The target is phosphopantetheine adenylyltransferase from Planctomycetota.

Target sequence: MTRSDSRVAVYTGSFDPITLGHLNVIERSSKLVDKLIVGIGINSEKSHLFPPEERVELVTQATSQIGNVEVRAFSNLAVEFVRHCGARVMIRGVRPLTDLAGEFTMMMANRHLDPGIETVFLMADEEFAHVSSSLIKQITPLASDEMLARFVPRSIIPALRQRIRGKS

Starting minibinder sequence: MVRTETVEVDDLEDLAEKVVEAYRELKEEYPDVNVIVAVPLDGGIFDIYYFLEEGGEGVEEGRYRER

The two are predicted to dock like this:
Amino acid sequence: MTRSDSRVAVYTGSFDPITLGHLNVIERSSKLVDKLIVGIGINSEKSHLFPPEERVELVTQATSQIGNVEVRAFSNLAVEFVRHCGARVMIRGVRPLTDLAGEFTMMMANRHLDPGIETVFLMADEEFAHVSSSLIKQITPLASDEMLARFVPRSIIPALRQRIRGKS
Amino acid sequence: MVRTETVEVDDLEDLAEKVVEAYRELKEEYPDVNVIVAVPLDGGIFDIYYFLEEGGEGVEEGRYRER
């Protein structure tokens, strides 16, 4: 790789919704590279709180002050998406309580599919180790905006309340 | 700064357990450790790289893809 090469990495996930744990990983990853692309996977067959277009908007809003972050949705294989972004590095955010063996399984599968793509794991700060989309869904009907802002970017709170109101 | 370990594991669950244990030990001495790269070798052997982000030195060495 020549010295003029731009260092591009891709951070993939569902972001449904984006949490402060995700934002922590994004902020720290953005300092390690010239450009960080946040990839929102839409080929998951699980029920999602937000449609993909709204997830892109919410993540874009939450990361708007980070100058080298771009947000894109993708529906193909993650390694194909990474390659199409001009990157060779896929970042995965992990928490100490996350099933790390599952992440390593996906790493090995991705290496088999494209050995030129390396997976880098970035551990979320411990203060966010317990923040998950499931937790956010549970606490939103009960928590004030100030309480929610300890778990999610403040910018997404109106959308979160709209999606979750009456569903709990 | 980069800390490297070579581990031999029975399966990926064993790998995960070893990595979590090492990370927790490193975190005690290096609170900023939080980037991990796992490189598979032959025969269930992995090289694990832990990037220590202390003092900016780790950030430059933490160009994990460069060397």

All structures and changes in binding described here come from computation, not from experiment.

What do the binder mutations Glu13Gly and Val37Ala do together? Glu13, in the first helix, rests against the target's Ala101, and Val37, in the second strand, against its Val120.

Prediction: The pair ranks worse than the starting design, which remains the baseline, and no reliable binding arrangement emerges. Glycine may loosen the helix and alanine may leave the strand contact underfilled, but their effects cannot be separated.

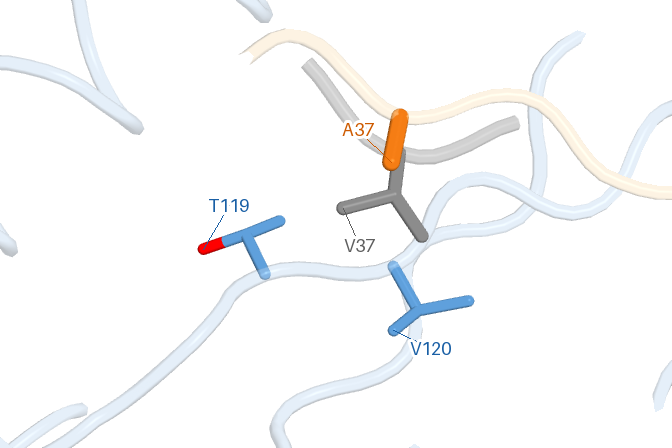
Val37Ala is overlaid on the earlier pose near target Thr119 and Val120, with the old side chain gray, the new one orange and target residues blue. The close-ups each come from a single predicted structure, whose polar contacts are dashed; the text follows the consensus of the predictions, so the two can differ.

How does the binder fare with two loop mutations, Asn34Phe and Tyr64Asp? Asn34 touches and hydrogen-bonds to target Arg28, and its backbone bonds to that of target Met123. Tyr64 has no consistent partner on the target.

Prediction: This step is expected to hurt, and the binder's placement becomes uncertain. An aromatic ring at position 34 may crowd the backbone pairing, though the new aspartate could also be responsible.

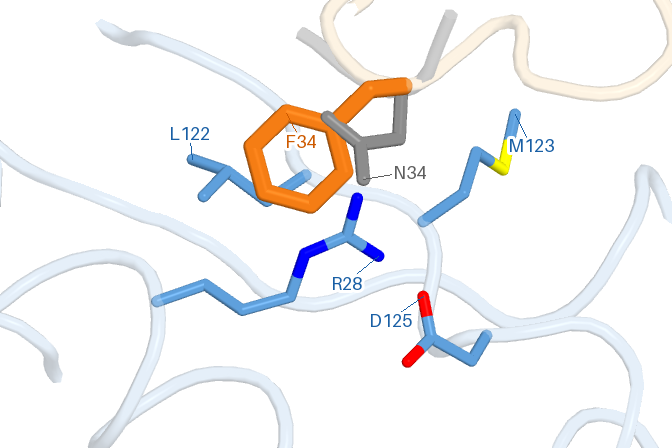
Asn34Phe is shown with target Arg28, Leu122, Met123 and Asp125.

What follows from Tyr50Phe, which removes a hydroxyl from the binder's third strand? Tyr50 makes no lasting contact with the target.

Prediction: The design ranks far better and becomes the baseline. Phe50 also stays off the target, but binder Glu53 now forms a salt bridge with target Arg28 and touches target Leu122, while binder Asn34 and Val35 lose their packing against those residues. The contacts do not directly explain the gain; a small adjustment within the binder's fold is one possibility.

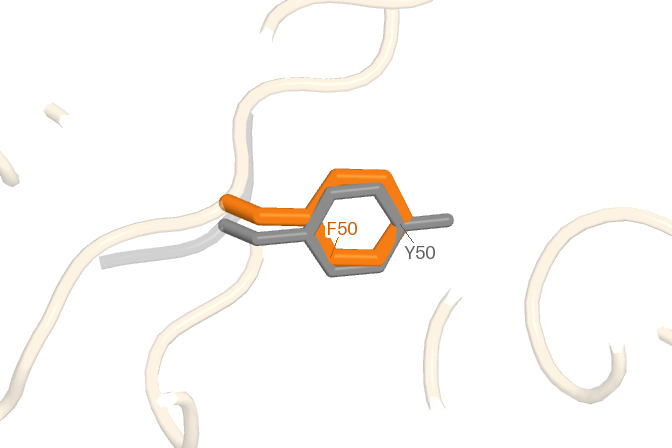
Tyr50Phe is shown with no target residue near enough to draw.

What happens with Tyr23Val and Val59Lys? Tyr23, in the first helix, lies against target Met123, and Val59, in a loop, meets target Leu32.

Prediction: The result ranks far worse. Val23 only grazes target Met123, Lys59 finds no stable partner, and binder Glu53 loses its contacts. Binder Asn34 gains a hydrogen bond to target Arg28 and binder Val35 meets target Val120, but these apparently cannot make up for the losses.

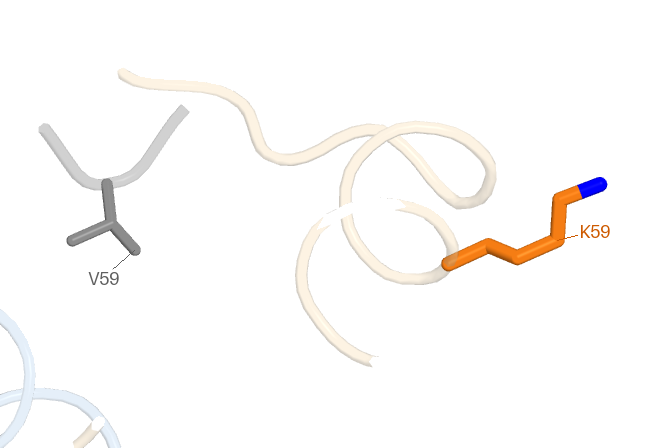
Val59Lys is shown with the old binder overlaid on the new pose and no target residue within drawing range.

How do Val19Met and Ala38Gly compare with the baseline? The helical Val19 sits against target Leu100 and Phe104, while Ala38, in the second strand, touches target Met107.

Prediction: They are expected to hurt greatly, leaving no dependable model of the complex. Methionine may be too long for its space, or glycine may make the strand too flexible while removing a useful methyl group.

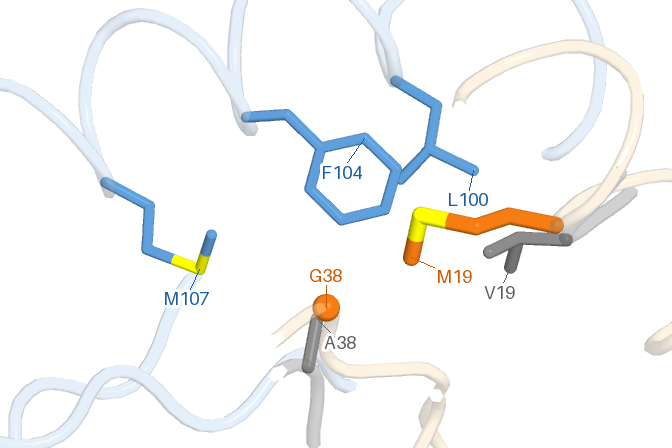
Ala38Gly and Val19Met are overlaid on the earlier pose beside target Leu100, Phe104 and Met107.

What if the binder's loops take Asn34Tyr and Glu53Pro? Asn34 shares a backbone hydrogen bond with target Met123. Glu53 pairs with the charge of target Arg28 and also touches target Leu122.

Prediction: This variant ranks far worse and cannot be placed with confidence. Proline cannot form the salt bridge and restricts the loop, while tyrosine may be too bulky at position 34, as suspected for phenylalanine.

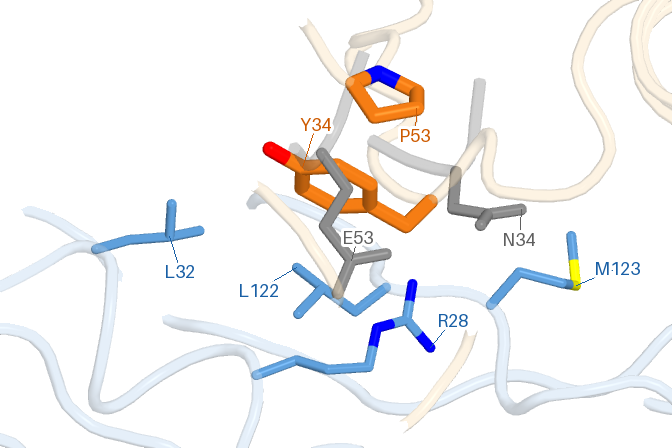
Asn34Tyr and Glu53Pro appear with target Arg28, Leu32, Leu122 and Met123.

What comes of Ile36Leu and Val37Phe, neighbors in the second strand? Ile36 makes a backbone hydrogen bond with target Phe121, and Val37 contacts target Glu118 and Val120.

Prediction: The mutations are expected to hurt badly, and no clear binding mode remains. Both remove beta-branched residues, which favor strands, so the pairing with the target's strand may suffer. The ring at position 37 might also fit poorly.

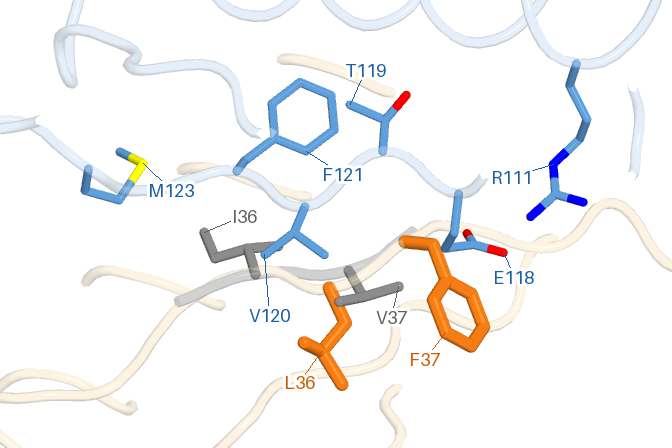
Val37Phe and Ile36Leu are overlaid on the earlier pose near target Glu118, Val120, Phe121 and Met123.

Where do Asn34Ala and Val39Arg leave the design? Asn34 holds target Met123 through the backbone, while Val39, in the second strand, only brushes target Arg111 and Glu118.

Prediction: It ranks better, and both mutations join Tyr50Phe in the baseline. Ala34 keeps the backbone bond and Arg39 forms a salt bridge with target Glu118, although binder Glu53 leaves target Leu122. The new charge pair is a plausible cause, but neither mutation is tested alone.

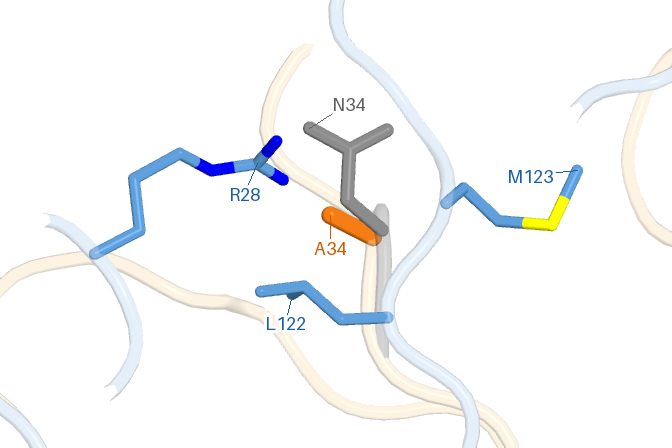
Asn34Ala is shown beside target Arg28, Leu122 and Met123.

What is the effect of Tyr23Ala alone? The tyrosine reaches from the binder's first helix to target Met123.

Prediction: This single change ranks far worse, with no well-defined position for the binder. Together with the earlier valine variant, it suggests that a large side chain is needed here, whether to cover the methionine or to support the binder's own fold.

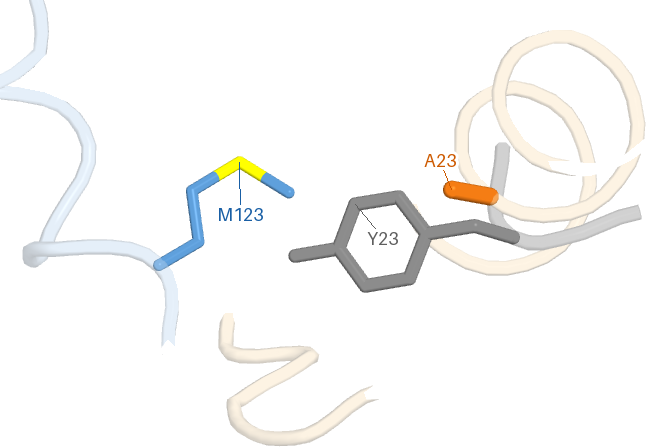
Tyr23Ala is shown next to target Met123.

How does the design respond to Leu15Met and Ala38Glu? Leu15, in the first helix, contacts target Phe104, and Ala38 faces target Met107.

Prediction: The step is expected to hurt considerably, and the modelled complex becomes unreliable. Burying a charged glutamate where a methyl group meets methionine is probably costly, though the change at position 15 may contribute.

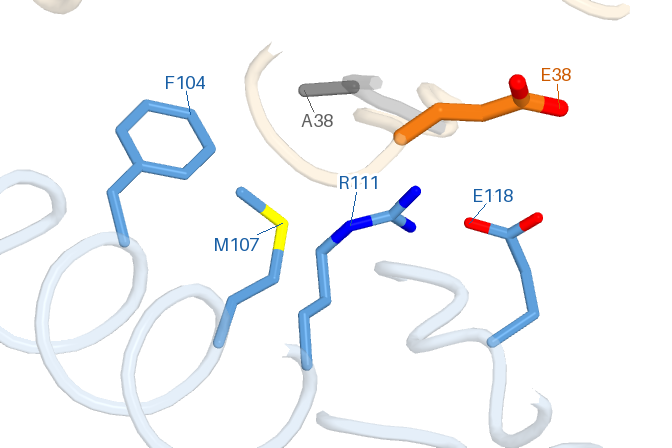
Ala38Glu is overlaid on the earlier pose among target Phe104, Met107, Arg111 and Glu118.

What about Ala16Pro with Val59Trp? Ala16, in the first helix, nestles among target Leu100, Ala101 and Phe104, and the loop residue Val59 touches target Leu32.

Prediction: The combination ranks far worse and yields no convincing pose. Proline lacks the backbone hydrogen that a helix uses for bonding and may distort this one. The bulky tryptophan could add to the problem.

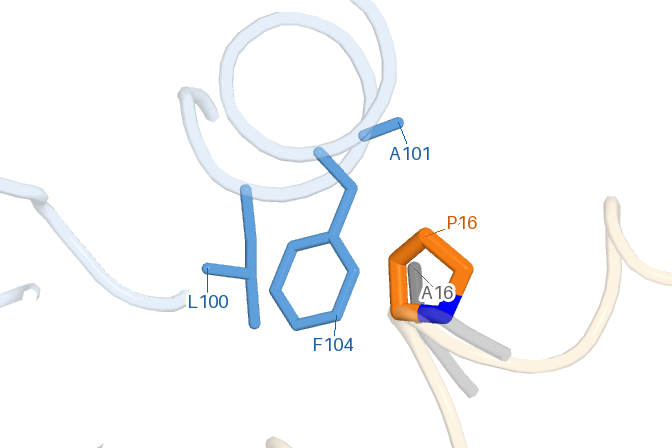
Ala16Pro appears with target Leu100, Ala101 and Phe104.

What do Ala34Val and Val37Arg bring? Ala34 is backbone-bonded to target Met123, and Val37 lies across target Glu118 and Val120.

Prediction: They are expected to hurt a great deal. The binder shifts, and Val34 loses the backbone bond. Arg37 keeps both neighbors and forms a salt bridge with target Glu118, but binder Arg39 loses its own, so one bridge merely replaces another. A new contact between binder Ala38 and target Phe104 seems not to offset the disturbed pairing.

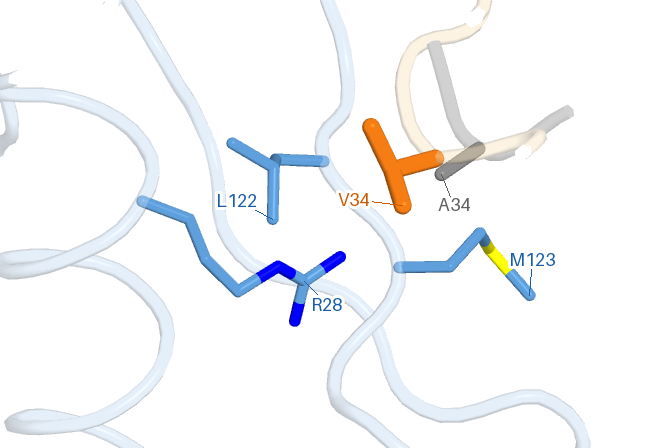
Ala34Val is shown near target Arg28, Leu122 and Met123.

How do Leu15Ile and Phe46Arg affect the ranking? Leu15 leans on target Phe104, and Phe46, in the third strand, covers target Met108.

Prediction: The variant ranks far worse, and where it would sit is unclear. Arginine brings charge to a nonpolar contact, and isoleucine branches close to the helix backbone. Either could upset the fit against the target's helix.

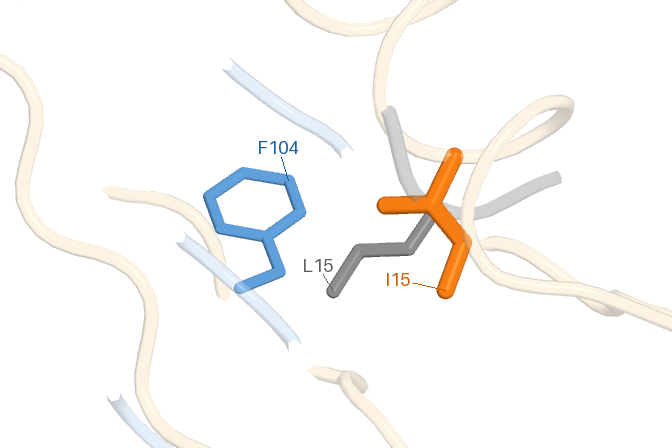
Leu15Ile is shown beside target Phe104.

What does Ala34Lys do by itself? This loop alanine engages the target through its backbone bond to Met123.

Prediction: Lysine is expected to hurt severely, with no trustworthy placement of the binder. Repulsion from nearby target Arg28 is possible. Since phenylalanine, tyrosine and valine here also appear in poorer designs, limited room is another reasonable inference.

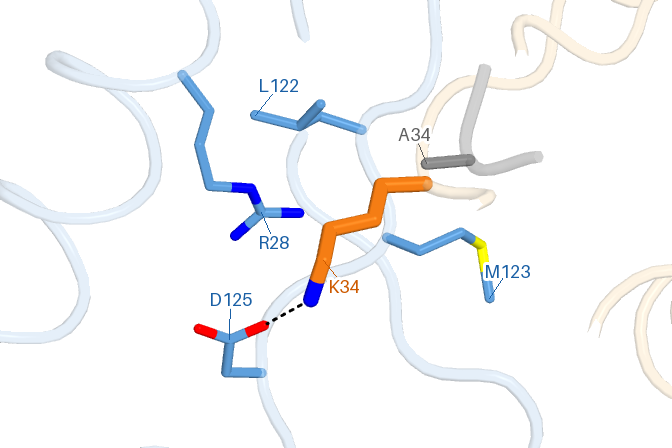
Ala34Lys appears with target Arg28, Leu122, Met123 and Asp125.

What results from Val35Ile and Glu53Asn? Val35, in the second strand, skims target Val120, Phe121 and Leu122, while Glu53 makes its salt bridge with target Arg28.

Prediction: The design ranks about the same, so the baseline is kept. Ile35 reaches target Leu32, Asn53 lets go of the target, and binder Tyr64 gains a hydrogen bond to target Glu118. The gains may balance the loss, or that salt bridge may matter little.

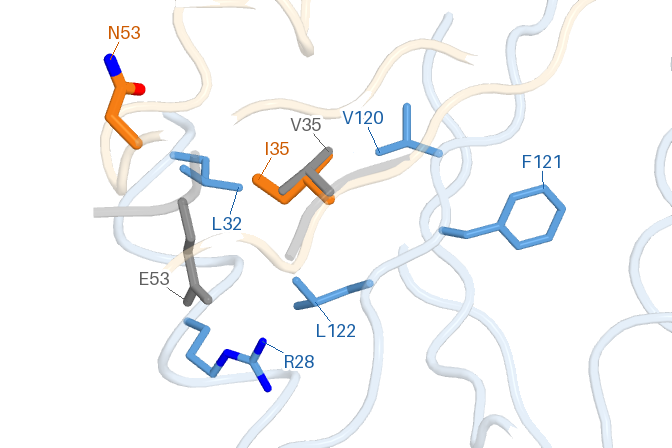
Val35Ile and Glu53Asn are shown with target Arg28, Leu32, Val120, Phe121 and Leu122.

What happens when Ile36Phe is paired with Glu66Leu? Ile36 bonds to the backbone of target Phe121 and touches target Met123. Glu66, in a loop, has no regular contact with the target.

Prediction: The pair is expected to help and enters the baseline. Phe36 keeps the backbone bond while fitting against target Val94, Phe104, Phe121 and Met123, and Leu66 meets target Leu32. The binder shifts, and its Glu53 parts from target Arg28. Broader hydrophobic contact probably outweighs that loss, though each mutation's share is unknown.

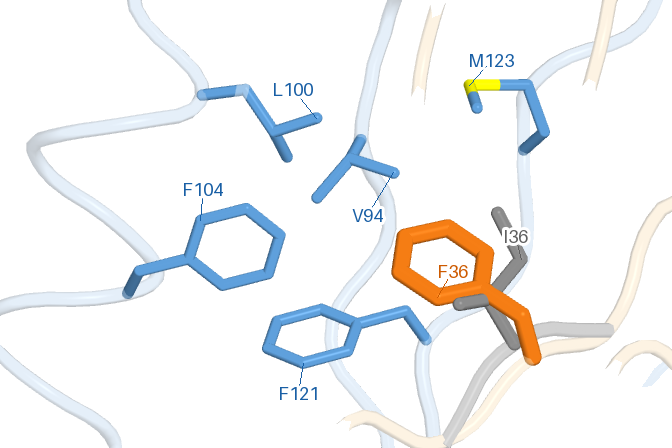
Ile36Phe is shown among target Val94, Leu100, Phe104, Phe121 and Met123.

How does Ala16Leu fare? The alanine points from the binder's first helix toward target Leu100, Ala101 and Phe104, touching each.

Prediction: It ranks far worse, and the binder has no settled position. The helices of binder and target probably approach too closely here to admit a leucine.

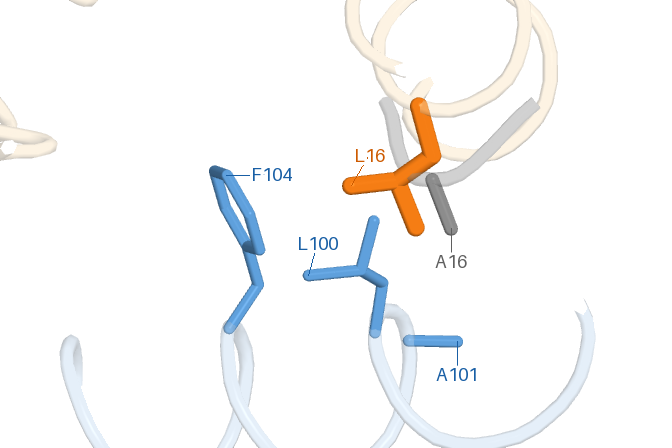
Ala16Leu is shown against target Leu100, Ala101 and Phe104.

The best design carries Asn34Ala, Ile36Phe, Val39Arg, Tyr50Phe and Glu66Leu. It ranks far better than the start, and its interface is predicted with confidence.

Final sequence: MVRTETVEVDDLEDLAEKVVEAYRELKEEYPDVAVFVARPLDGGIFDIYFFLEEGGEGVEEGRYRLR

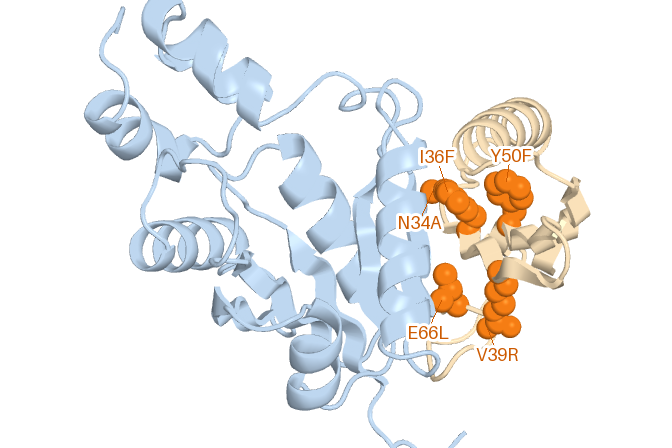
The whole final complex is shown with the target pale blue, the binder pale orange and the side chains that differ from the start as orange spheres.

The predictions favor a binder that covers the target's helix from Leu100 to Arg111 with closely fitted, mostly nonpolar side chains. Binder Leu12, Leu15, Ala16 and Val19 surround target Phe104, while binder Ala38, Pro40 and Phe46 cover target Met107 and Met108. Position 16 appears to need a small residue, and position 23 a large one such as tyrosine, against target Met123.

They also favor backbone bonds from binder positions 34 and 36 to target Met123 and Phe121. The best combination has alanine at 34, an aromatic ring at 36, valine at 37, arginine at 39 facing target Glu118, and leucine at 66 against target Leu32. Phenylalanine is preferred over tyrosine at binder position 50, even without touching the target.

The clearest things to avoid in the binder are leucine at 16, alanine at 23 and lysine at 34. Paired mutations also argue, less directly, against bulk at 34, replacing Leu15 or Val37, charge at 38 or 46, and introducing glycine or proline into the contacting helix.